Student: The site on the bacterial regulator OmpR mixes aliphatic and aromatic side chains with charged groups and exposed backbone. How does a binder cover the greasy parts while paying for the water it strips from the polar ones?

The target sequence is: MQESYKVLVVDDDMRLRALLERYLTEQGFQVRSAANAEQMDRILTRESIHLIVLDLMLPGEDGLSICRRLRSQNNPIPIIMVTAKGEEVDRIVGLEIGADDYIPKTF

The starting minibinder, 82 residues long, is: SVREAYARIREVIERMPGEQAELKRIGERLLAEFESYPGVSERTARLFLEKVEKAAADPGRDPKVFEISLNLGLLIAPLESQ

Predicted starting complex, target first:
Amino acid sequence: MQESYKVLVVDDDMRLRALLERYLTEQGFQVRSAANAEQMDRILTRESIHLIVLDLMLPGEDGLSICRRLRSQNNPIPIIMVTAKGEEVDRIVGLEIGADDYIPKTF
Amino acid sequence: SVREAYARIREVIERMPGEQAELKRIGERLLAEFESYPGVSERTARLFLEKVEKAAADPGRDPKVFEISLNLGLLIAPLESQ
């Protein structure tokens, strides 16, 4: 069975989620999206996800809390954080708690 | 400068050992894409450099994490230059 690489995008901005989903799909990835931690957790329960693109600024549980929680549960799924401009301290903390990379947001 | 960052990226990629062949291939492809895009800011080019340097220093770096991280940088660069 030939399997695609599944990426889960977690961001509360519907326009950005749609953009990322379209772009990553065009690059050959299977994409799932979630607006918040609750939706993310439901997807992780139902599906094997190979990588998470995770916004730091989420309503409810924020991205740093999510990343810390997943790592405390021994979940090794690679995480790329998406950070707003001016959040350099959060980038450093995110990488120290187990995020694999970061991408600055331009908006 | 953007040209200076690209030159440094190329140098780092060229020096990657054979054990990092997949990372090298991805870096070469995406560097060519970055170079073809006229609106790349110096900040975005330096982000690319940082990611390439991080990957070169980590022989266990997941090629898919590297590839996706660079692709997202390309997507963000056009939005930044608006």

Tutor: Every structure and binding effect we discuss is computed, not measured. At the start, the binder's fourth helix lays Val65, Ile68, Leu72 and Leu75 against the target, while its Lys51, Arg61 and Ser69 meet target Asp101. We compare each variant with the parent, meaning the best design so far.

Student: Suppose we introduce L72E and I76T. What happens to binding?

Tutor: Predicted binding decreases. In the parent's fourth helix, Leu72 rests against target Val53 and Ile103, and Ile76 against target Thr106. The variant has no reliable placement, so its contacts are unknown. Burying a carboxylate among nonpolar side chains is a likely cost, but the mutations are not separated.

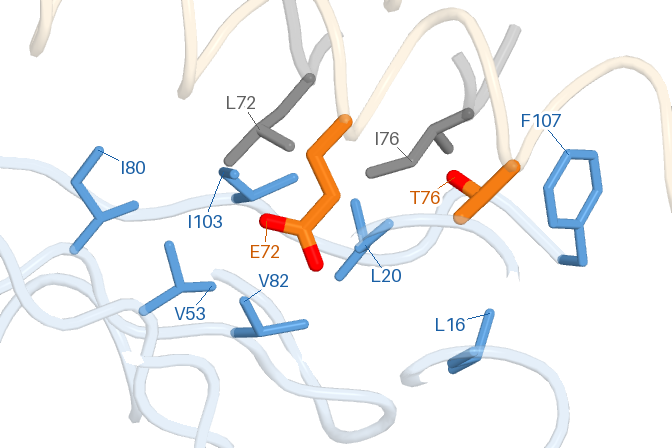
L72E and I76T near target Val53, Ile103 and Phe107, with old side chains gray, new ones orange and target residues blue. Throughout, dashed lines are the polar contacts of just the one model drawn; the text follows the consensus of the predictions, so the two can differ.

Student: What is the expected affinity change for V65L with L72S?

Tutor: A large decrease. Binder Val65 normally nestles against target Leu51, Pro78 and Ile80, and the variant's pose is uncertain. Leucine might crowd that spot, and a small polar serine probably cannot replace binder Leu72. Either mutation could be responsible.

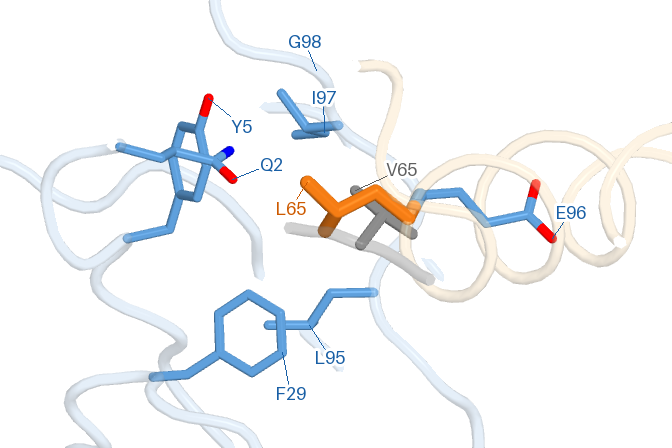
V65L, shown with target Tyr5, Phe29 and Leu95.

Student: Is the variant with D62E and L79Y better, worse or a tie?

Tutor: Worse, by prediction. Binder Asp62, in a loop, only grazes target Tyr5 and Pro78, while binder Leu79, late in the fourth helix, leans on target Phe107. Tyrosine may be too bulky there, or glutamate may disturb the loop, but no dependable pose settles it.

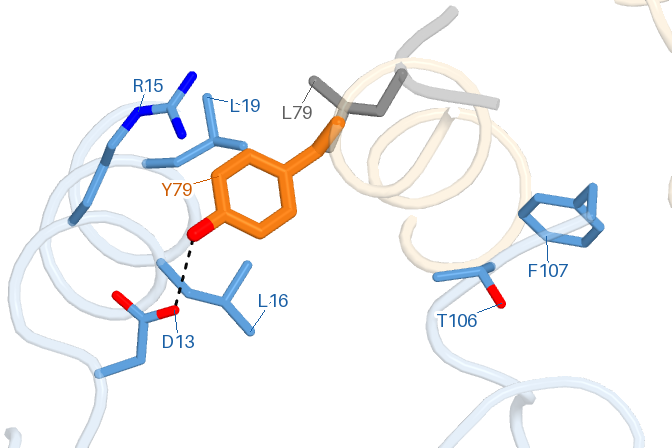
L79Y, shown with target Leu16, Leu19 and Phe107.

Student: Would you class D62L alone as enhancing, neutral or detrimental?

Tutor: Detrimental to computed affinity, with no trustworthy pose. The aspartate's faint contacts do not explain that. Perhaps the binder's loop needs a short polar residue, as is common just before a helix. The starting design remains the parent.

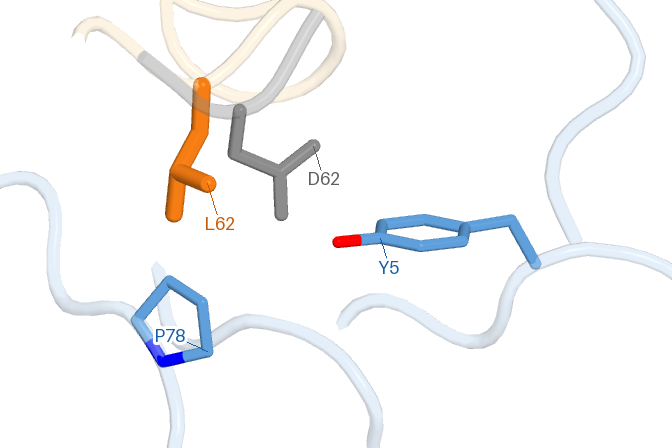
D62L, shown with target Tyr5 and Pro78.

Student: Is binding preserved in the I76Q variant?

Tutor: Preserved and improved, the prediction says. Isoleucine simply lies against target Thr106. Glutamine hydrogen-bonds to that threonine and to the backbone of target Pro104, and also rests on target Phe107. This edge of the site seems to suit a side chain with a polar tip. The gain comes despite a lost salt bridge between binder Glu50 and target Arg91, and I76Q is carried forward.

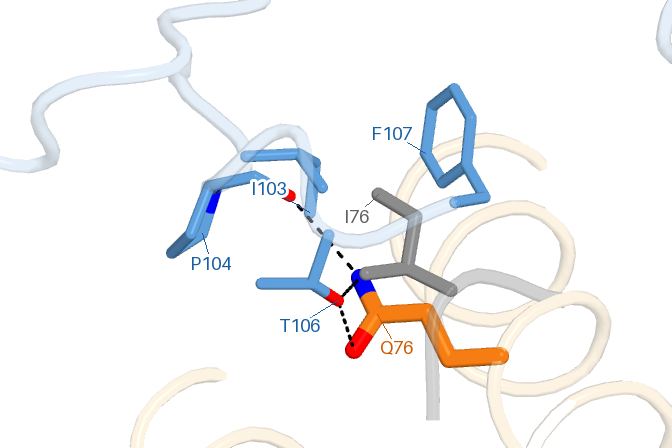
I76Q, shown with target Pro104, Thr106 and Phe107.

Student: With E33H and V65K, would the binder hold on more firmly?

Tutor: No, it is predicted to hold far less firmly. Binder Glu33, in the second helix, hardly reaches target Gln27, whereas this parent's Val65 sits against target Pro78, Ile80 and Asp100. The variant cannot be placed with confidence. I suspect a long, charged lysine fits poorly in the valine's largely nonpolar space, though neither mutation is isolated.

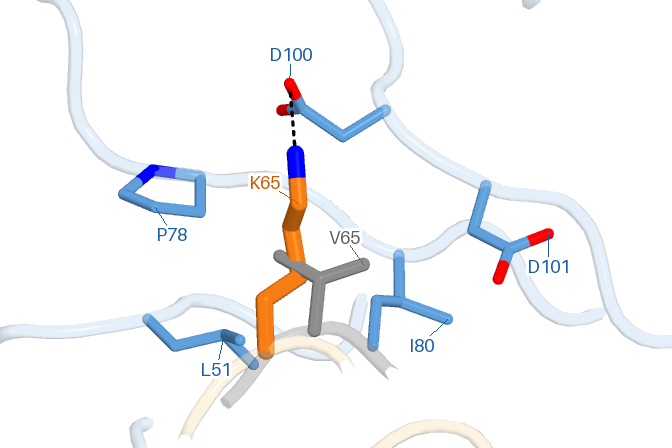
V65K, shown with target Pro78, Ile80 and Asp100.

Student: What happens to binding if we make L79I?

Tutor: Predicted binding stays put. In this parent, Leu79 only brushes target Leu19, and isoleucine keeps no consistent contact, so little seems to be at stake. The bridge from binder Glu50 to target Arg91 returns without an evident benefit. The parent keeps its leucine.

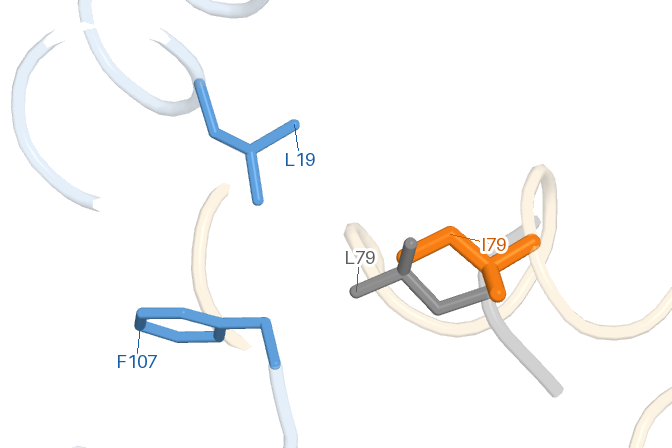
L79I, shown with target Leu19 and Phe107.

Student: What affinity change should I expect from K54L?

Tutor: A large predicted decrease. Binder Lys54, in the third helix, forms a salt bridge with target Asp101 in the parent. Leucine cannot do that, and no reliable pose emerges. Since this is a single mutation, the position clearly matters to the prediction, probably because the aspartate needs positive partners once the binder covers it.

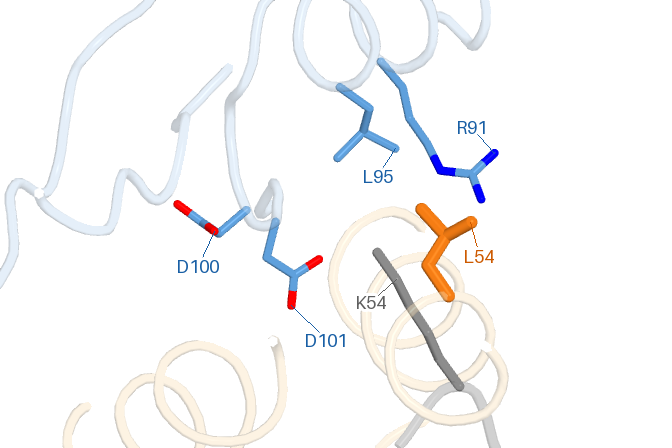
K54L laid onto the parent's pose, with target Arg91, Leu95, Asp100 and Asp101.

Student: How would you tag K51H with K54I: better, worse or tie?

Tutor: Far worse in predicted binding. Binder Lys51 lies along target Asp101, pairs with its charge and hydrogen-bonds to the backbone of target Tyr102. Histidine is shorter and mostly neutral, and isoleucine cannot keep the bridge made by binder Lys54. The variant's contacts are unresolved. Losing Lys54 is already costly, so we cannot tell what K51H adds.

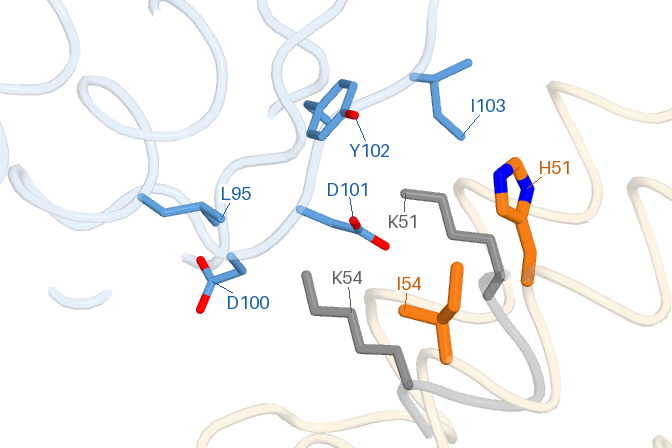
K51H and K54I laid onto the parent's pose, with target Asp101 and Tyr102.

Student: Is L75K enhancing, neutral or detrimental?

Tutor: Detrimental, as modelled. Binder Leu75 fits among target Leu19, Leu20, Tyr23 and Phe107. Lysine instead hydrogen-bonds to target Gln27, while binder Leu72 picks up target Leu24. Those gains apparently do not pay for bringing a charge to a hydrophobic patch.

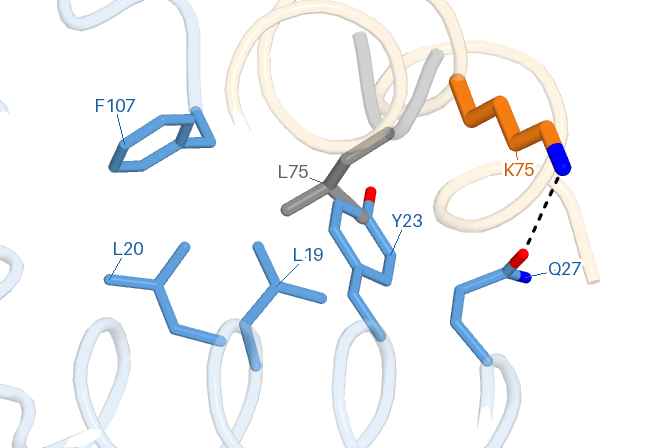
L75K, shown with target Leu19, Leu20, Tyr23 and Gln27.

Student: Does binding survive L75A together with Q76N?

Tutor: Yes, predicted binding is essentially preserved. Of the leucine's partners, binder Ala75 retains only target Tyr23. Binder Asn76 loses the bond to the target's Pro104 backbone but still hydrogen-bonds to Thr106 and touches Phe107. Meanwhile binder Leu72 gains target Leu20 and Ile80, and binder Glu50 regains target Arg91, which may compensate. Position 75 seems to tolerate shrinking better than charge, at least in this pairing. The parent is unchanged.

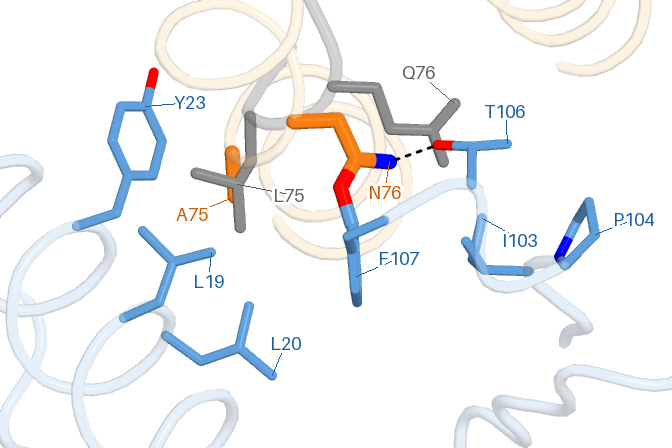
L75A and Q76N, shown with target Tyr23, Thr106 and Phe107.

Student: Would N71L give a firmer hold on the target?

Tutor: Yes, a firmer one is predicted. Binder Asn71, in the fourth helix, lies against target Tyr23 and Gln27. Leucine keeps both, reaches target Phe29 and makes a hydrogen bond to Tyr23 through its own backbone. A nonpolar side chain plausibly suits those aromatic neighbors better than an amide does. Elsewhere, binder Glu50 pairs with target Arg91 again, and binder Gln76 slips off target Phe107. N71L joins the parent.

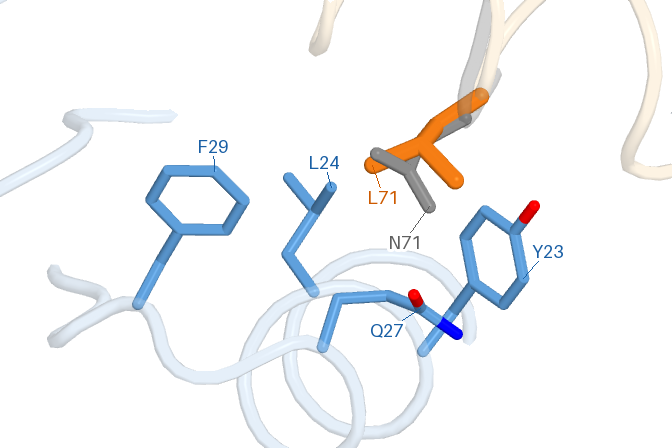
N71L, shown with target Tyr23, Gln27 and Phe29.

Student: Say we add K64L and L74H. How does binding respond?

Tutor: Computed binding increases. At the start of the binder's fourth helix, Lys64 rests only on target Tyr5, whereas leucine also meets target Phe29, His50 and Leu51. Binder position 74 skims target Tyr23 both before and after. Binder Glu33 gains a hydrogen bond to target Gln27 and binder Leu71 reaches target Leu24, while binder Ile68 leaves Tyr5. The broader packing at 64 looks like the cause, though this variant alone cannot prove it. Both mutations are kept.

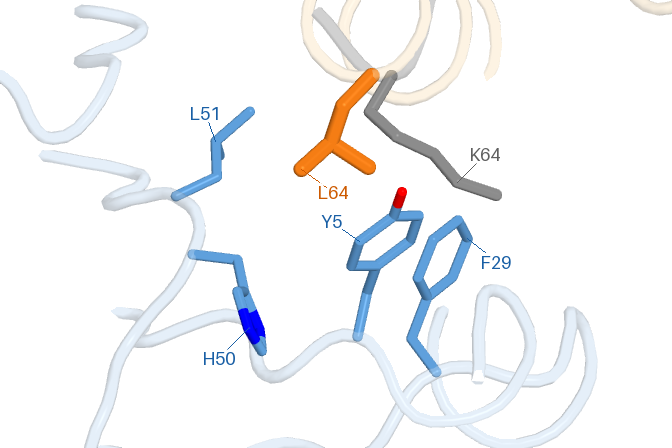
K64L, shown with target Tyr5, Phe29, His50 and Leu51.

Student: What is the expected change in affinity for Q76K?

Tutor: None to speak of. In the current parent, Gln76 lies against target Thr106 without its earlier hydrogen bonds. Lysine keeps that contact and adds target Phe107. Both side chains are flexible with polar ends, which may make them interchangeable here. The parent retains glutamine.

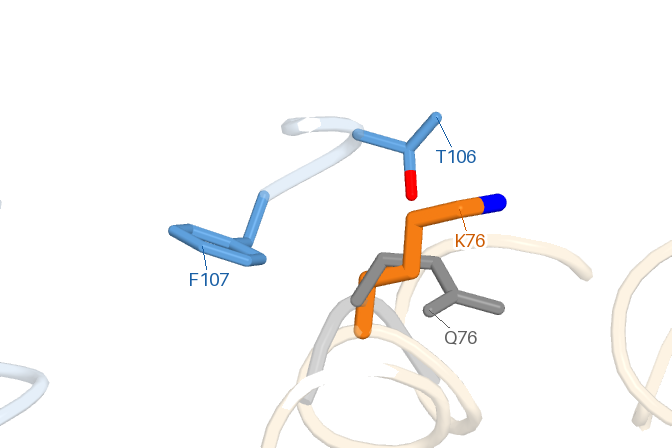
Q76K, shown with target Thr106 and Phe107.

Student: Better, worse or tie for L64K with Q76K?

Tutor: Worse, according to the prediction. Binder Lys64 falls back to target Tyr5 alone, giving up Phe29, His50 and Leu51, and binder Lys76 scarcely meets target Thr106. Binder Ile68 recovers its contact with Tyr5. Because Q76K alone is neutral, the loss points to position 64 and supports the value of leucine's packing there.

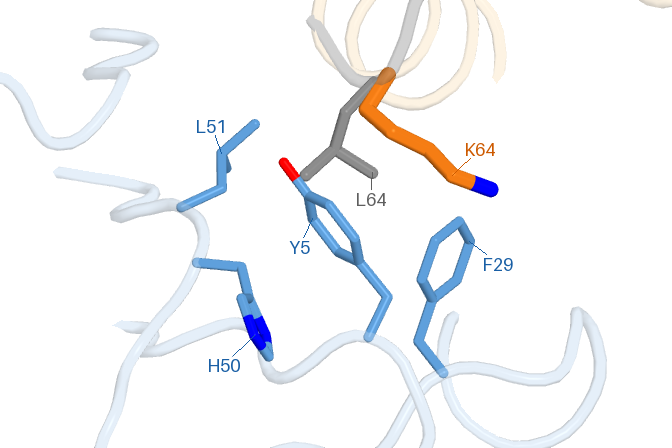
L64K, shown with target Tyr5, Phe29, His50 and Leu51.

Student: How would you classify the effect of D62N with Q76K?

Tutor: Neutral for predicted affinity, so the parent stands. Binder Asn62 grazes target Pro78 just as aspartate does, binder Lys76 has little contact with target Thr106, and binder Leu71 loses target Leu24. Asparagine resembles aspartate without the charge. Set beside the earlier leucine and glutamate variants, that suggests the loop cares more about a short polar side chain than about being negative.

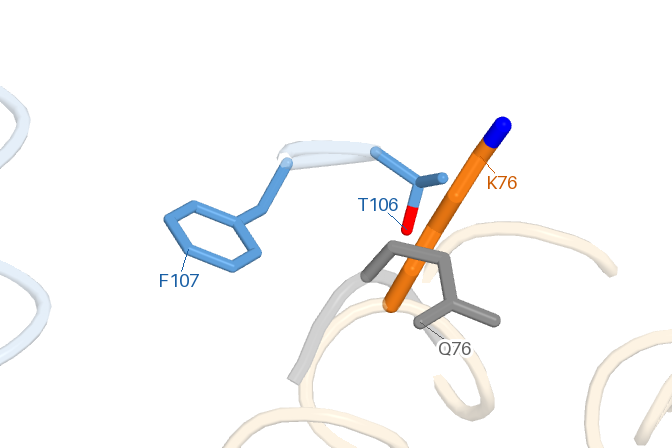
Q76K, shown with target Thr106 and Phe107.

Student: Is binding preserved when Q76K comes with P78K?

Tutor: Preserved and improved in the prediction, so both are carried forward. The binder's Pro78 only just reaches target Tyr23, but lysine there forms a salt bridge with target Glu26. Removing proline may also steady the fourth helix. Binder Lys76 now hydrogen-bonds to the target's Pro104 and Thr106 backbone and its Thr106 side chain, and lies on Phe107.

Other contacts shift too. Binder Lys54 regains its bridge to target Asp101, binder His74 hydrogen-bonds to target Tyr23, and binder Leu72 trades target Val53 for Phe107. Binder Glu33 and Leu71 let go of target Gln27 and Leu24, respectively. Since Q76K alone ties, P78K appears to make the difference, though it may need Lys76 alongside it.

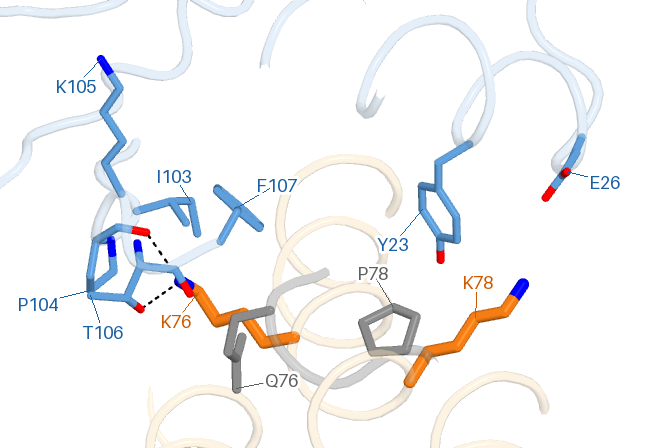
Q76K and P78K, shown with target Glu26, Pro104, Thr106 and Phe107.

Student: Which design comes out best overall?

Tutor: That last variant, which is predicted to bind far better than the start. Relative to the starting sequence, it carries K64L, N71L, L74H, I76K and P78K.

Its sequence is: SVREAYARIREVIERMPGEQAELKRIGERLLAEFESYPGVSERTARLFLEKVEKAAADPGRDPLVFEISLLLGHLKAKLESQ

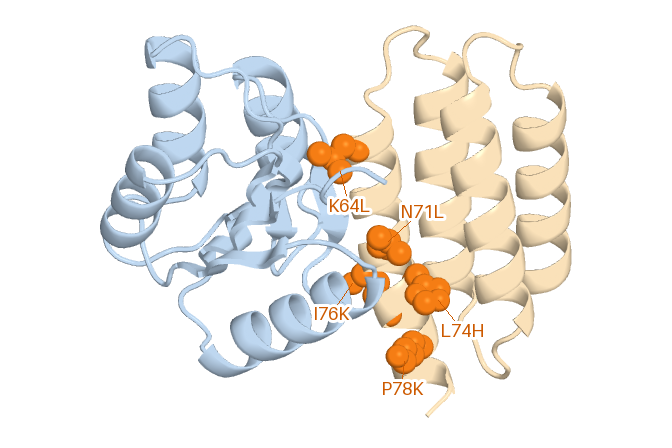
The whole final complex, with the target pale blue, the binder pale orange and side chains that differ from the start as orange spheres.

Student: So what does this target want from a binder?

Tutor: The predictions favor a nonpolar helix face, with binder Leu64, Val65, Ile68, Leu71, Leu72 and Leu75 covering the target from Tyr5 and Phe29 across to Ile103 and Phe107. The evidence for leucine is clearest at 64 and 71, while Ile68 is supported only by its contacts.

Beside that face, they favor positive charge around target Asp101, supplied by binder Lys51, Lys54 and Arg61, with Lys54 the best established. At the rim, they prefer a hydrogen-bonding glutamine or lysine at binder position 76, near target Thr106, and a lysine at 78 facing target Glu26, seen only together with Lys76. Binder loop position 62 does best short and polar.

They argue against a hydrophobic replacement for binder Lys54, leucine at 62 and lysine at 75. Polar residues at 72 and larger ones at 65 also look risky, although those warnings come only from paired mutations.